The target is an Enterococcus protein containing an RNA polymerase sigma-70 region 4 domain, and the sequence used may be just one domain of it. Its site combines hydrophobic helix surfaces and an aromatic-rich loop with several charged side chains.

Target sequence: MPKNVSKINHTENITVRQIDRLTEAQNQLQAIREALDMLSTDHREILTRIYITQNDKTQQYIADEMAMALKTLQSHLRIALVEFAEAYHYENLFI

Starting binder, an 86-residue minibinder: DEEEEALRAVTLFLREDRELRRLYREFPAARGDPERQRRLGREAVRHAERRGSPAVALVVIAYVARFFARRQGVSFRRAFERVVDR

Computed backbone of the complex, before any changes:
Amino acid sequence: MPKNVSKINHTENITVRQIDRLTEAQNQLQAIREALDMLSTDHREILTRIYITQNDKTQQYIADEMAMALKTLQSHLRIALVEFAEAYHYENLFI
Amino acid sequence: DEEEEALRAVTLFLREDRELRRLYREFPAARGDPERQRRLGREAVRHAERRGSPAVALVVIAYVARFFARRQGVSFRRAFERVVDR
Repeated sequence: MPKNVSKINHTENITVRQIDRLTEAQNQLQAIREALDMLSTDHREILTRIYITQNDKTQQYIADEMAMALKTLQSHLRIALVEFAEAYHYENLFI
Repeated sequence: DEEEEALRAVTLFLREDRELRRLYREFPAARGDPERQRRLGREAVRHAERRGSPAVALVVIAYVARFFARRQGVSFRRAFERVVDR
């Protein structure tokens, strides 16, 4: 089936820029998800609650929900933060 | 699927925020000036915390720490502490 090359090329130029941005956003999202997945279940849950899903809650509230002392939560948090930073491999942040 | 939506919002901010894009573009340009690179890293983290969210700041810290560890040949823990401590 013949294509309208002129119209397709113009639309593809605009769409290609949008697709490239979506692709890089998806790659970065996957890198975040993969880094979280490298952590133990407990460390991943701590980061997810504190920074992503319950960042409007105090650390004491989160520690209570996870049945641990605040001091224990904070100790695990420090370890989890380093582990996440080590596992996060996305370098094309702004190209 | 609240977690996924939150991660998408974080990713959108990281990709679209003009000030963060400027700061990250300046990292390579400051390669010969370690003190300027540290200031840029701290500024990026502070901006992410103030204008983004804690989740945005988490990712910015990770990126900056990894950048320093690779470029300066220091341990990842030391690079991480340089970003968050001073």

At the start, binder helix 1 lies along the target from Arg21 to Arg33 and reaches Ile52. Binder helices 4 and 5 cover target Tyr51 and the stretch from Leu81 into the loop. All structures here, and all gains, losses and ties, are computational estimates rather than measurements. Each round alters the baseline, meaning the best binder so far.

In round 1, the binder with p.Glu4Leu/p.Leu7Ala is a weaker predicted hit than the baseline. In helix 1, Glu4 forms a salt bridge with target Arg33, and Leu7 rests against target Leu29, Ile32 and Ile52. The swaps remove a charge and shrink a hydrophobic side chain, but the variant cannot be placed reliably, and this round does not separate their effects.

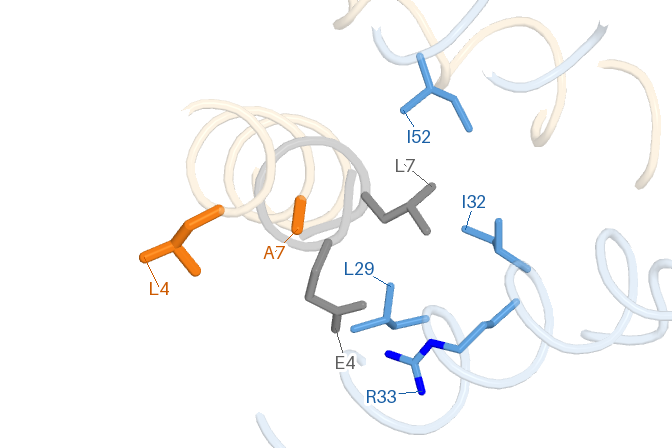
Close-up of p.Glu4Leu/p.Leu7Ala laid onto the baseline pose, with old side chains in gray, new ones in orange, and target Leu29, Ile32, Arg33 and Ile52 in blue. These views use one predicted model apiece and draw its polar contacts as dashes; the text goes by what most predictions agree on, which may be fewer bonds.

In round 2, p.Pro54Ile appears to compromise predicted binding severely. Binder Pro54, in helix 4, touches target Tyr51 and Asn55, while its neighbor Ala55 makes a backbone hydrogen bond to that same tyrosine. The variant has no dependable pose, but proline's rigid ring may help position this bond.

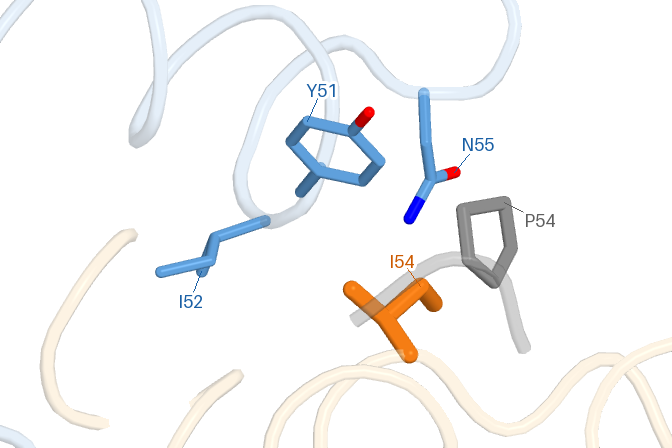
The p.Pro54Ile swap laid onto the baseline pose, beside target Tyr51, Ile52 and Asn55.

When round 3 introduces p.Leu7Val/p.Arg66Tyr, modelled binding declines sharply. Binder Arg66, in helix 4, hydrogen-bonds to target His89 and to the backbone of target Glu86 and Tyr88. Tyrosine lacks arginine's multiple donors, and valine is shorter than leucine and less suited to a helix. With the new placement uncertain, either swap could contribute.

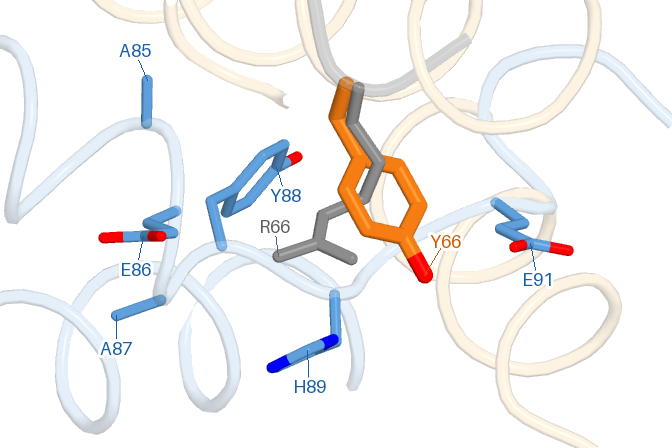
The p.Arg66Tyr swap laid onto the baseline pose, near target Glu86, Tyr88 and His89.

Round 4 tests p.Ala62Trp, whose computed effect on binding is strongly unfavorable. Binder Ala62, in helix 4, fits its methyl group against target Phe84, Ala85 and Tyr88. No convincing complex emerges with tryptophan, probably because its ring system needs more room than this spot offers.

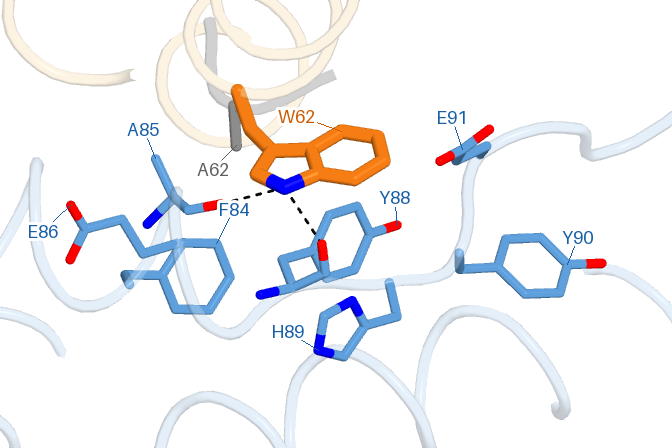
The p.Ala62Trp swap among target Phe84, Ala85, Tyr88 and their neighbors.

Round 5's binder, with p.Pro54Thr, is a far weaker predicted hit than the baseline. Its position against target Tyr51 and Asn55 is unresolved. Polar threonine thus fares like hydrophobic isoleucine, suggesting that proline's shape matters, although both replacements are also beta-branched.

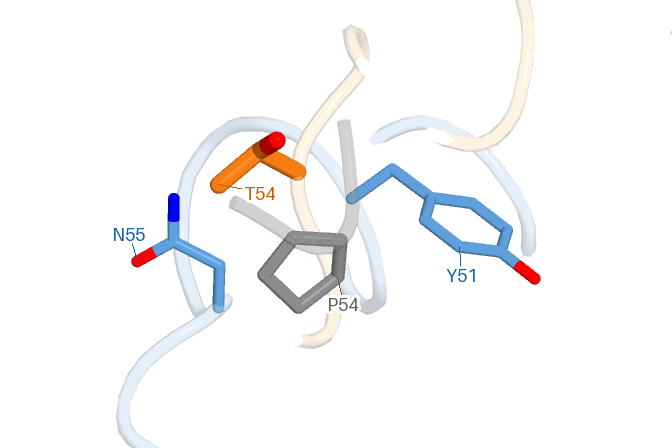
The p.Pro54Thr swap with target Tyr51 and Asn55.

In round 6, p.Glu4Leu alone appears to cost a great deal of predicted binding. Leucine cannot make the salt bridge to target Arg33, and the variant finds no reliable fit, so that charge pair probably matters. The milder decline in round 1 hints that alanine at binder position 7 softens the loss.

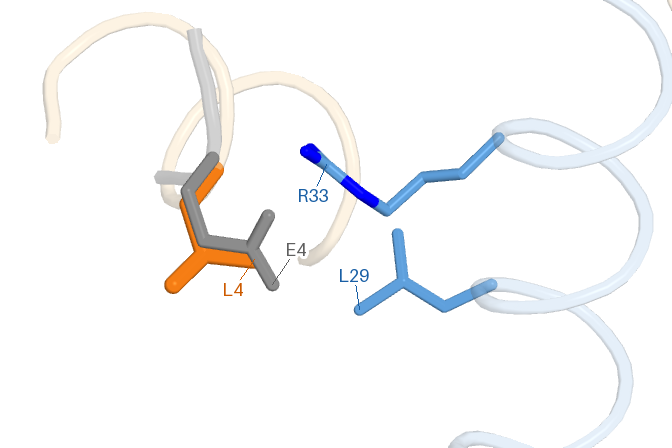
The p.Glu4Leu swap beside target Leu29 and Arg33.

With p.Leu7Phe/p.Phe76Gly introduced in round 7, modelled binding falls steeply. One swap enlarges the side chain facing target Leu29, Ile32 and Ile52, and the other strips helix 5 of the ring covering target Ala85 and Glu86. Crowding, lost packing and a looser helix are all plausible, and the uncertain pose cannot distinguish them.

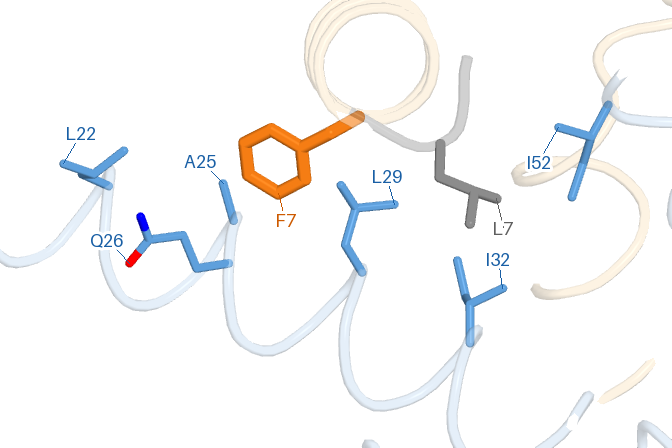
The p.Leu7Phe swap near target Ala25, Leu29, Ile32 and Ile52.

Round 8 takes p.Arg66Tyr alone, and its computed effect is strongly unfavorable. The arginine's hydrogen bonds around target His89 give way to a poorly defined complex. This swap is enough to produce a loss like that of round 3, which leaves the effect of valine at binder position 7 unknown.

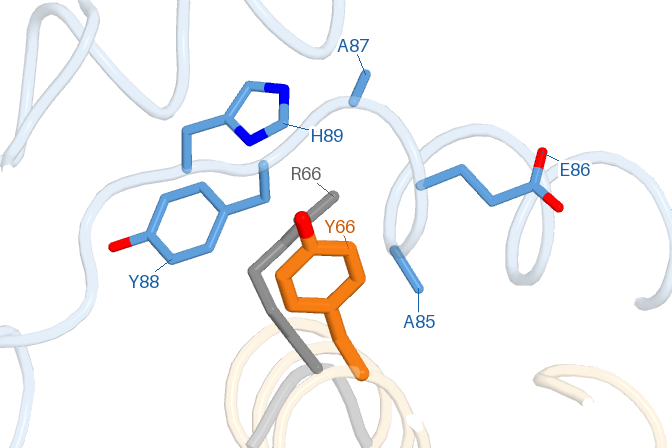
The p.Arg66Tyr swap with target residues Ala85 through His89.

In round 9, the binder with p.Pro28Arg is a far stronger predicted hit and becomes the baseline. Neither residue at this helix 2 position keeps a lasting contact with the target, so contacts do not explain the gain. Proline lacks a backbone hydrogen-bond donor, and replacing it here may stabilize the binder's own helix.

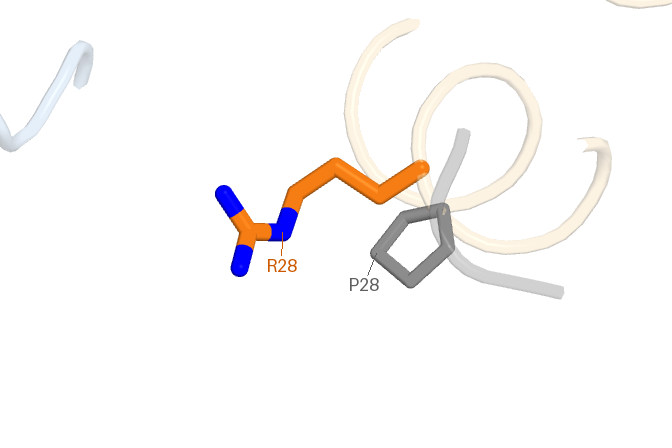
The p.Pro28Arg swap, with the old binder laid onto the new pose and no target residue near enough to draw.

In round 10, p.Ala62Met appears to undermine predicted binding badly. Alanine's fit against target Phe84, Ala85 and Tyr88 is replaced by no trustworthy arrangement. Since flexible methionine fares like tryptophan, size is the likely limit.

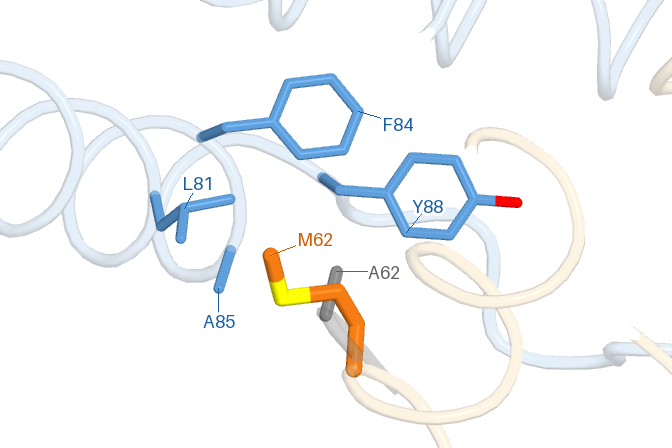
The p.Ala62Met swap facing target Leu81, Phe84, Ala85 and Tyr88.

When round 11 introduces p.Glu2Ala/p.Leu7Ala, modelled binding improves, and both swaps are carried forward. Binder position 2 stays peripheral, grazing target Thr53 before and both Ile52 and Thr53 afterward. Binder Ala7 meets target Gln28 and Leu29, giving up the leucine's reach to Ile32 and Ile52.

Nearby, binder Glu4 leaves target Arg33 for Leu29, while binder Asp1 and Glu3 take over the salt bridging. Binder Thr11 loses target Gln28, and binder Tyr24 loses target Leu93. Helix 1 may be settling differently around the smaller residue, which would fit rounds 1 and 6, but neither swap is isolated on this baseline.

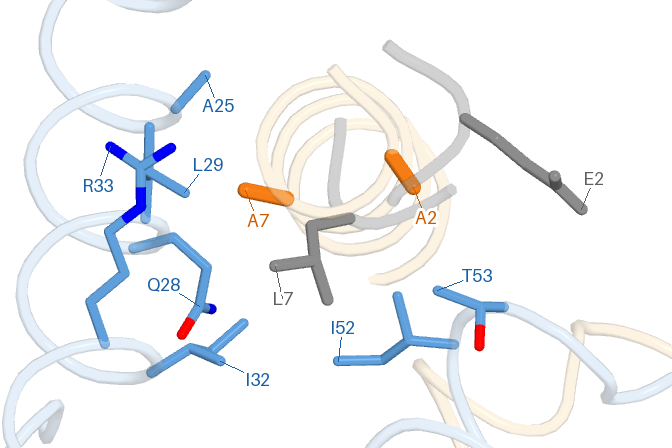
The p.Glu2Ala/p.Leu7Ala swaps with target Gln28, Leu29, Arg33, Ile52 and Thr53.

For round 12's p.Ala2Val, the computed effect is strongly unfavorable. Binder Ala2 only brushes target Ile52 and Thr53, and the variant has no clear placement, so the contacts leave this large drop unexplained. Valine's lower helix propensity is one possibility.

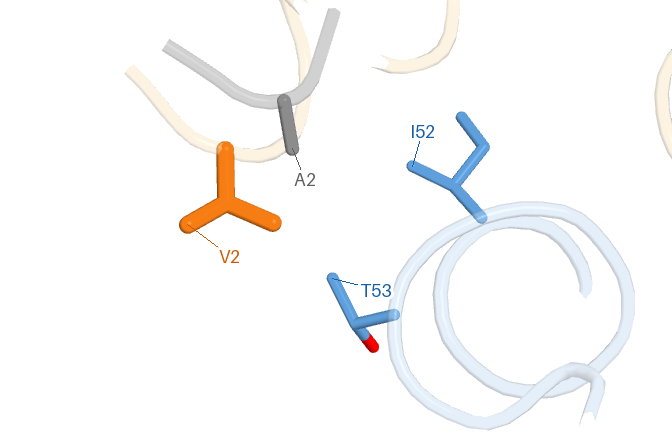
The p.Ala2Val swap next to target Ile52 and Thr53.

Round 13's binder, with p.Leu20Phe, is a stronger predicted hit and takes over as the baseline. In helix 2, Leu20 lies against target Phe94, whereas the phenylalanine only skims target Ile95. Target Phe94 loses binder Tyr24 but gains packing from binder Arg15 and a hydrogen bond to its backbone from binder Arg21. Binder Tyr63 also gains target Tyr88, while binder Leu14 loses target Leu93. The benefit may come from this rearrangement around the loop more than from the ring's own contact.

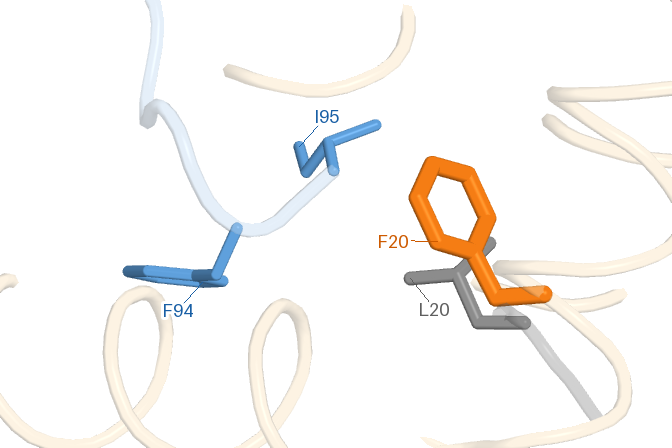
The p.Leu20Phe swap near target Phe94 and Ile95.

In round 14, p.Leu58Met appears neutral for predicted binding and is not kept. Both side chains reach from helix 4 to target Tyr51 and Phe84, and methionine adds target Leu47. Either hydrophobic residue seems to cover this patch adequately.

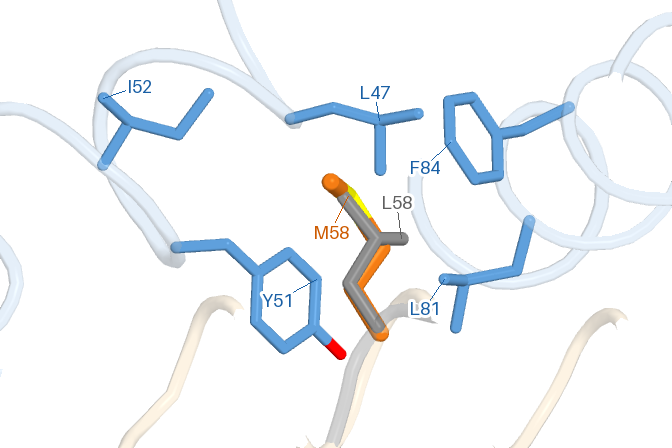
The p.Leu58Met swap with target Leu47, Tyr51 and Phe84.

When round 15 introduces p.Phe76Arg, modelled binding holds about steady, and the baseline stands. Arginine retains contact with target Glu86 but not Ala85. Binder Arg15 and Arg21 lose their links to target Phe94, and binder Arg66 loses a hydrogen bond to the backbone of target Ala85. A positive charge near the glutamate may compensate, though no salt bridge is seen.

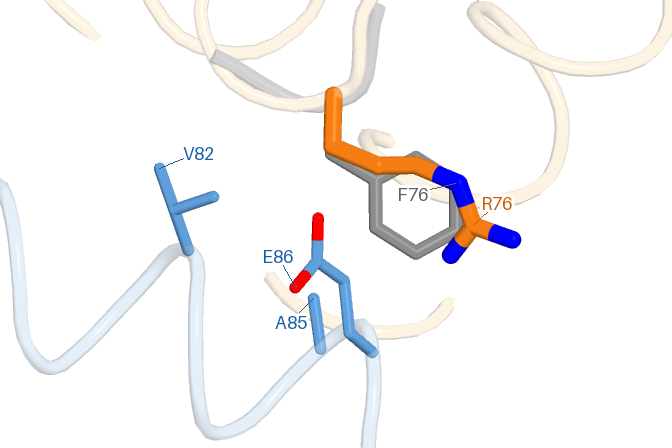
The p.Phe76Arg swap beside target Val82, Ala85 and Glu86.

Round 16 tests p.Tyr63Leu, whose computed effect is favorable, so it joins the baseline. In helix 4, Tyr63 contacts target Tyr88 and Ile95 and hydrogen-bonds to the backbone of target Tyr90 and Asn92. Leucine keeps only the Tyr88 contact. Lost contacts do not explain a gain, but a smaller side chain may let the target loop sit more comfortably.

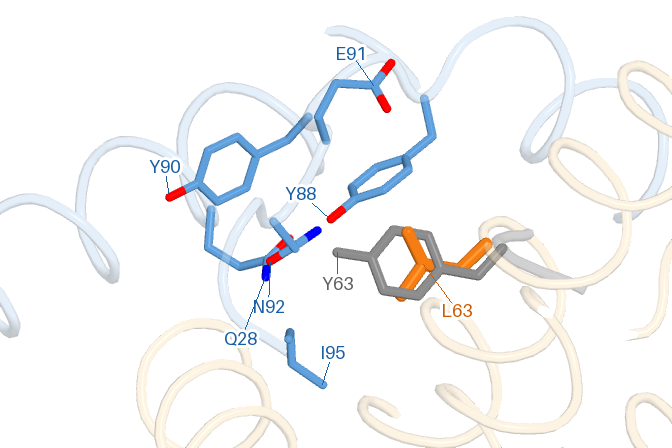
The p.Tyr63Leu swap among target Tyr88, Tyr90, Asn92 and Ile95.

In round 17, the binder with p.Glu4Ser/p.Ala6Ile is a weaker predicted hit and is set aside. Serine hardly reaches target Leu29, which the glutamate leans on, while binder position 6 touches target Ile52 either way. Binder Glu3 loses target Ile52, and binder Arg8 gains target Ala25. Thinner packing at position 4 or extra bulk at position 6 could be responsible.

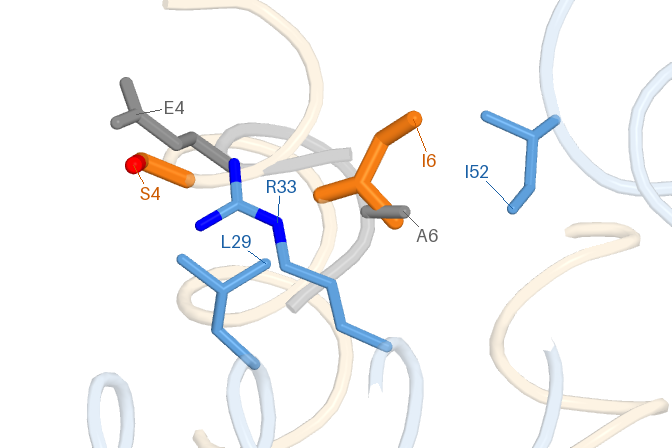
The p.Glu4Ser/p.Ala6Ile swaps with target Leu29, Arg33 and Ile52.

The best design overall is that of round 16, carrying p.Glu2Ala/p.Leu7Ala/p.Leu20Phe/p.Pro28Arg/p.Tyr63Leu. Its predicted binding is far better than the start's, and its interface is modelled with confidence.

Final sequence: DAEEEAARAVTLFLREDREFRRLYREFRAARGDPERQRRLGREAVRHAERRGSPAVALVVIALVARFFARRQGVSFRRAFERVVDR

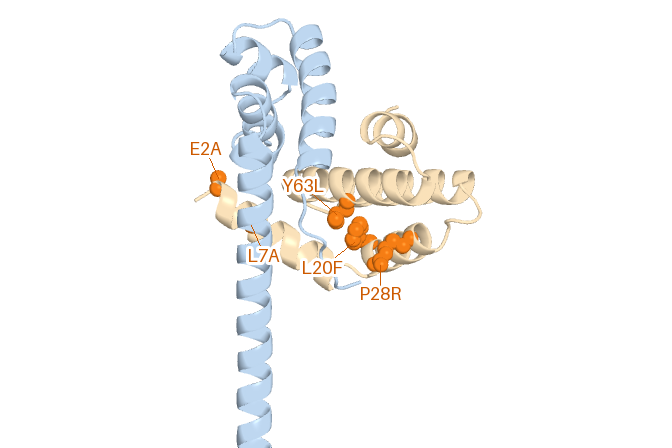
The whole final complex, with the target in pale blue, the binder in pale orange and side chains that differ from the start as orange spheres.

The predictions favor an interface built on binder helix 4: proline at 54 against target Tyr51, leucine or methionine at 58, a small alanine at 62, and arginine at 66 to bond with target Tyr88 and His89. At binder position 63, leucine is preferred to tyrosine. Helix 5 covers target Leu81 to Glu86 and accepts phenylalanine or arginine at 76.

Along helix 1, they favor acidic partners for target Arg33, here binder Asp1 and Glu3, together with alanines at 2 and 7 and Glu4 resting on target Leu29. Helix 2 does better with phenylalanine at 20 and much better with arginine in place of proline at 28. The predictions argue against bulk at binder position 62, isoleucine or threonine at 54, tyrosine at 66, valine at 2, and leaving target Arg33 without an opposite charge.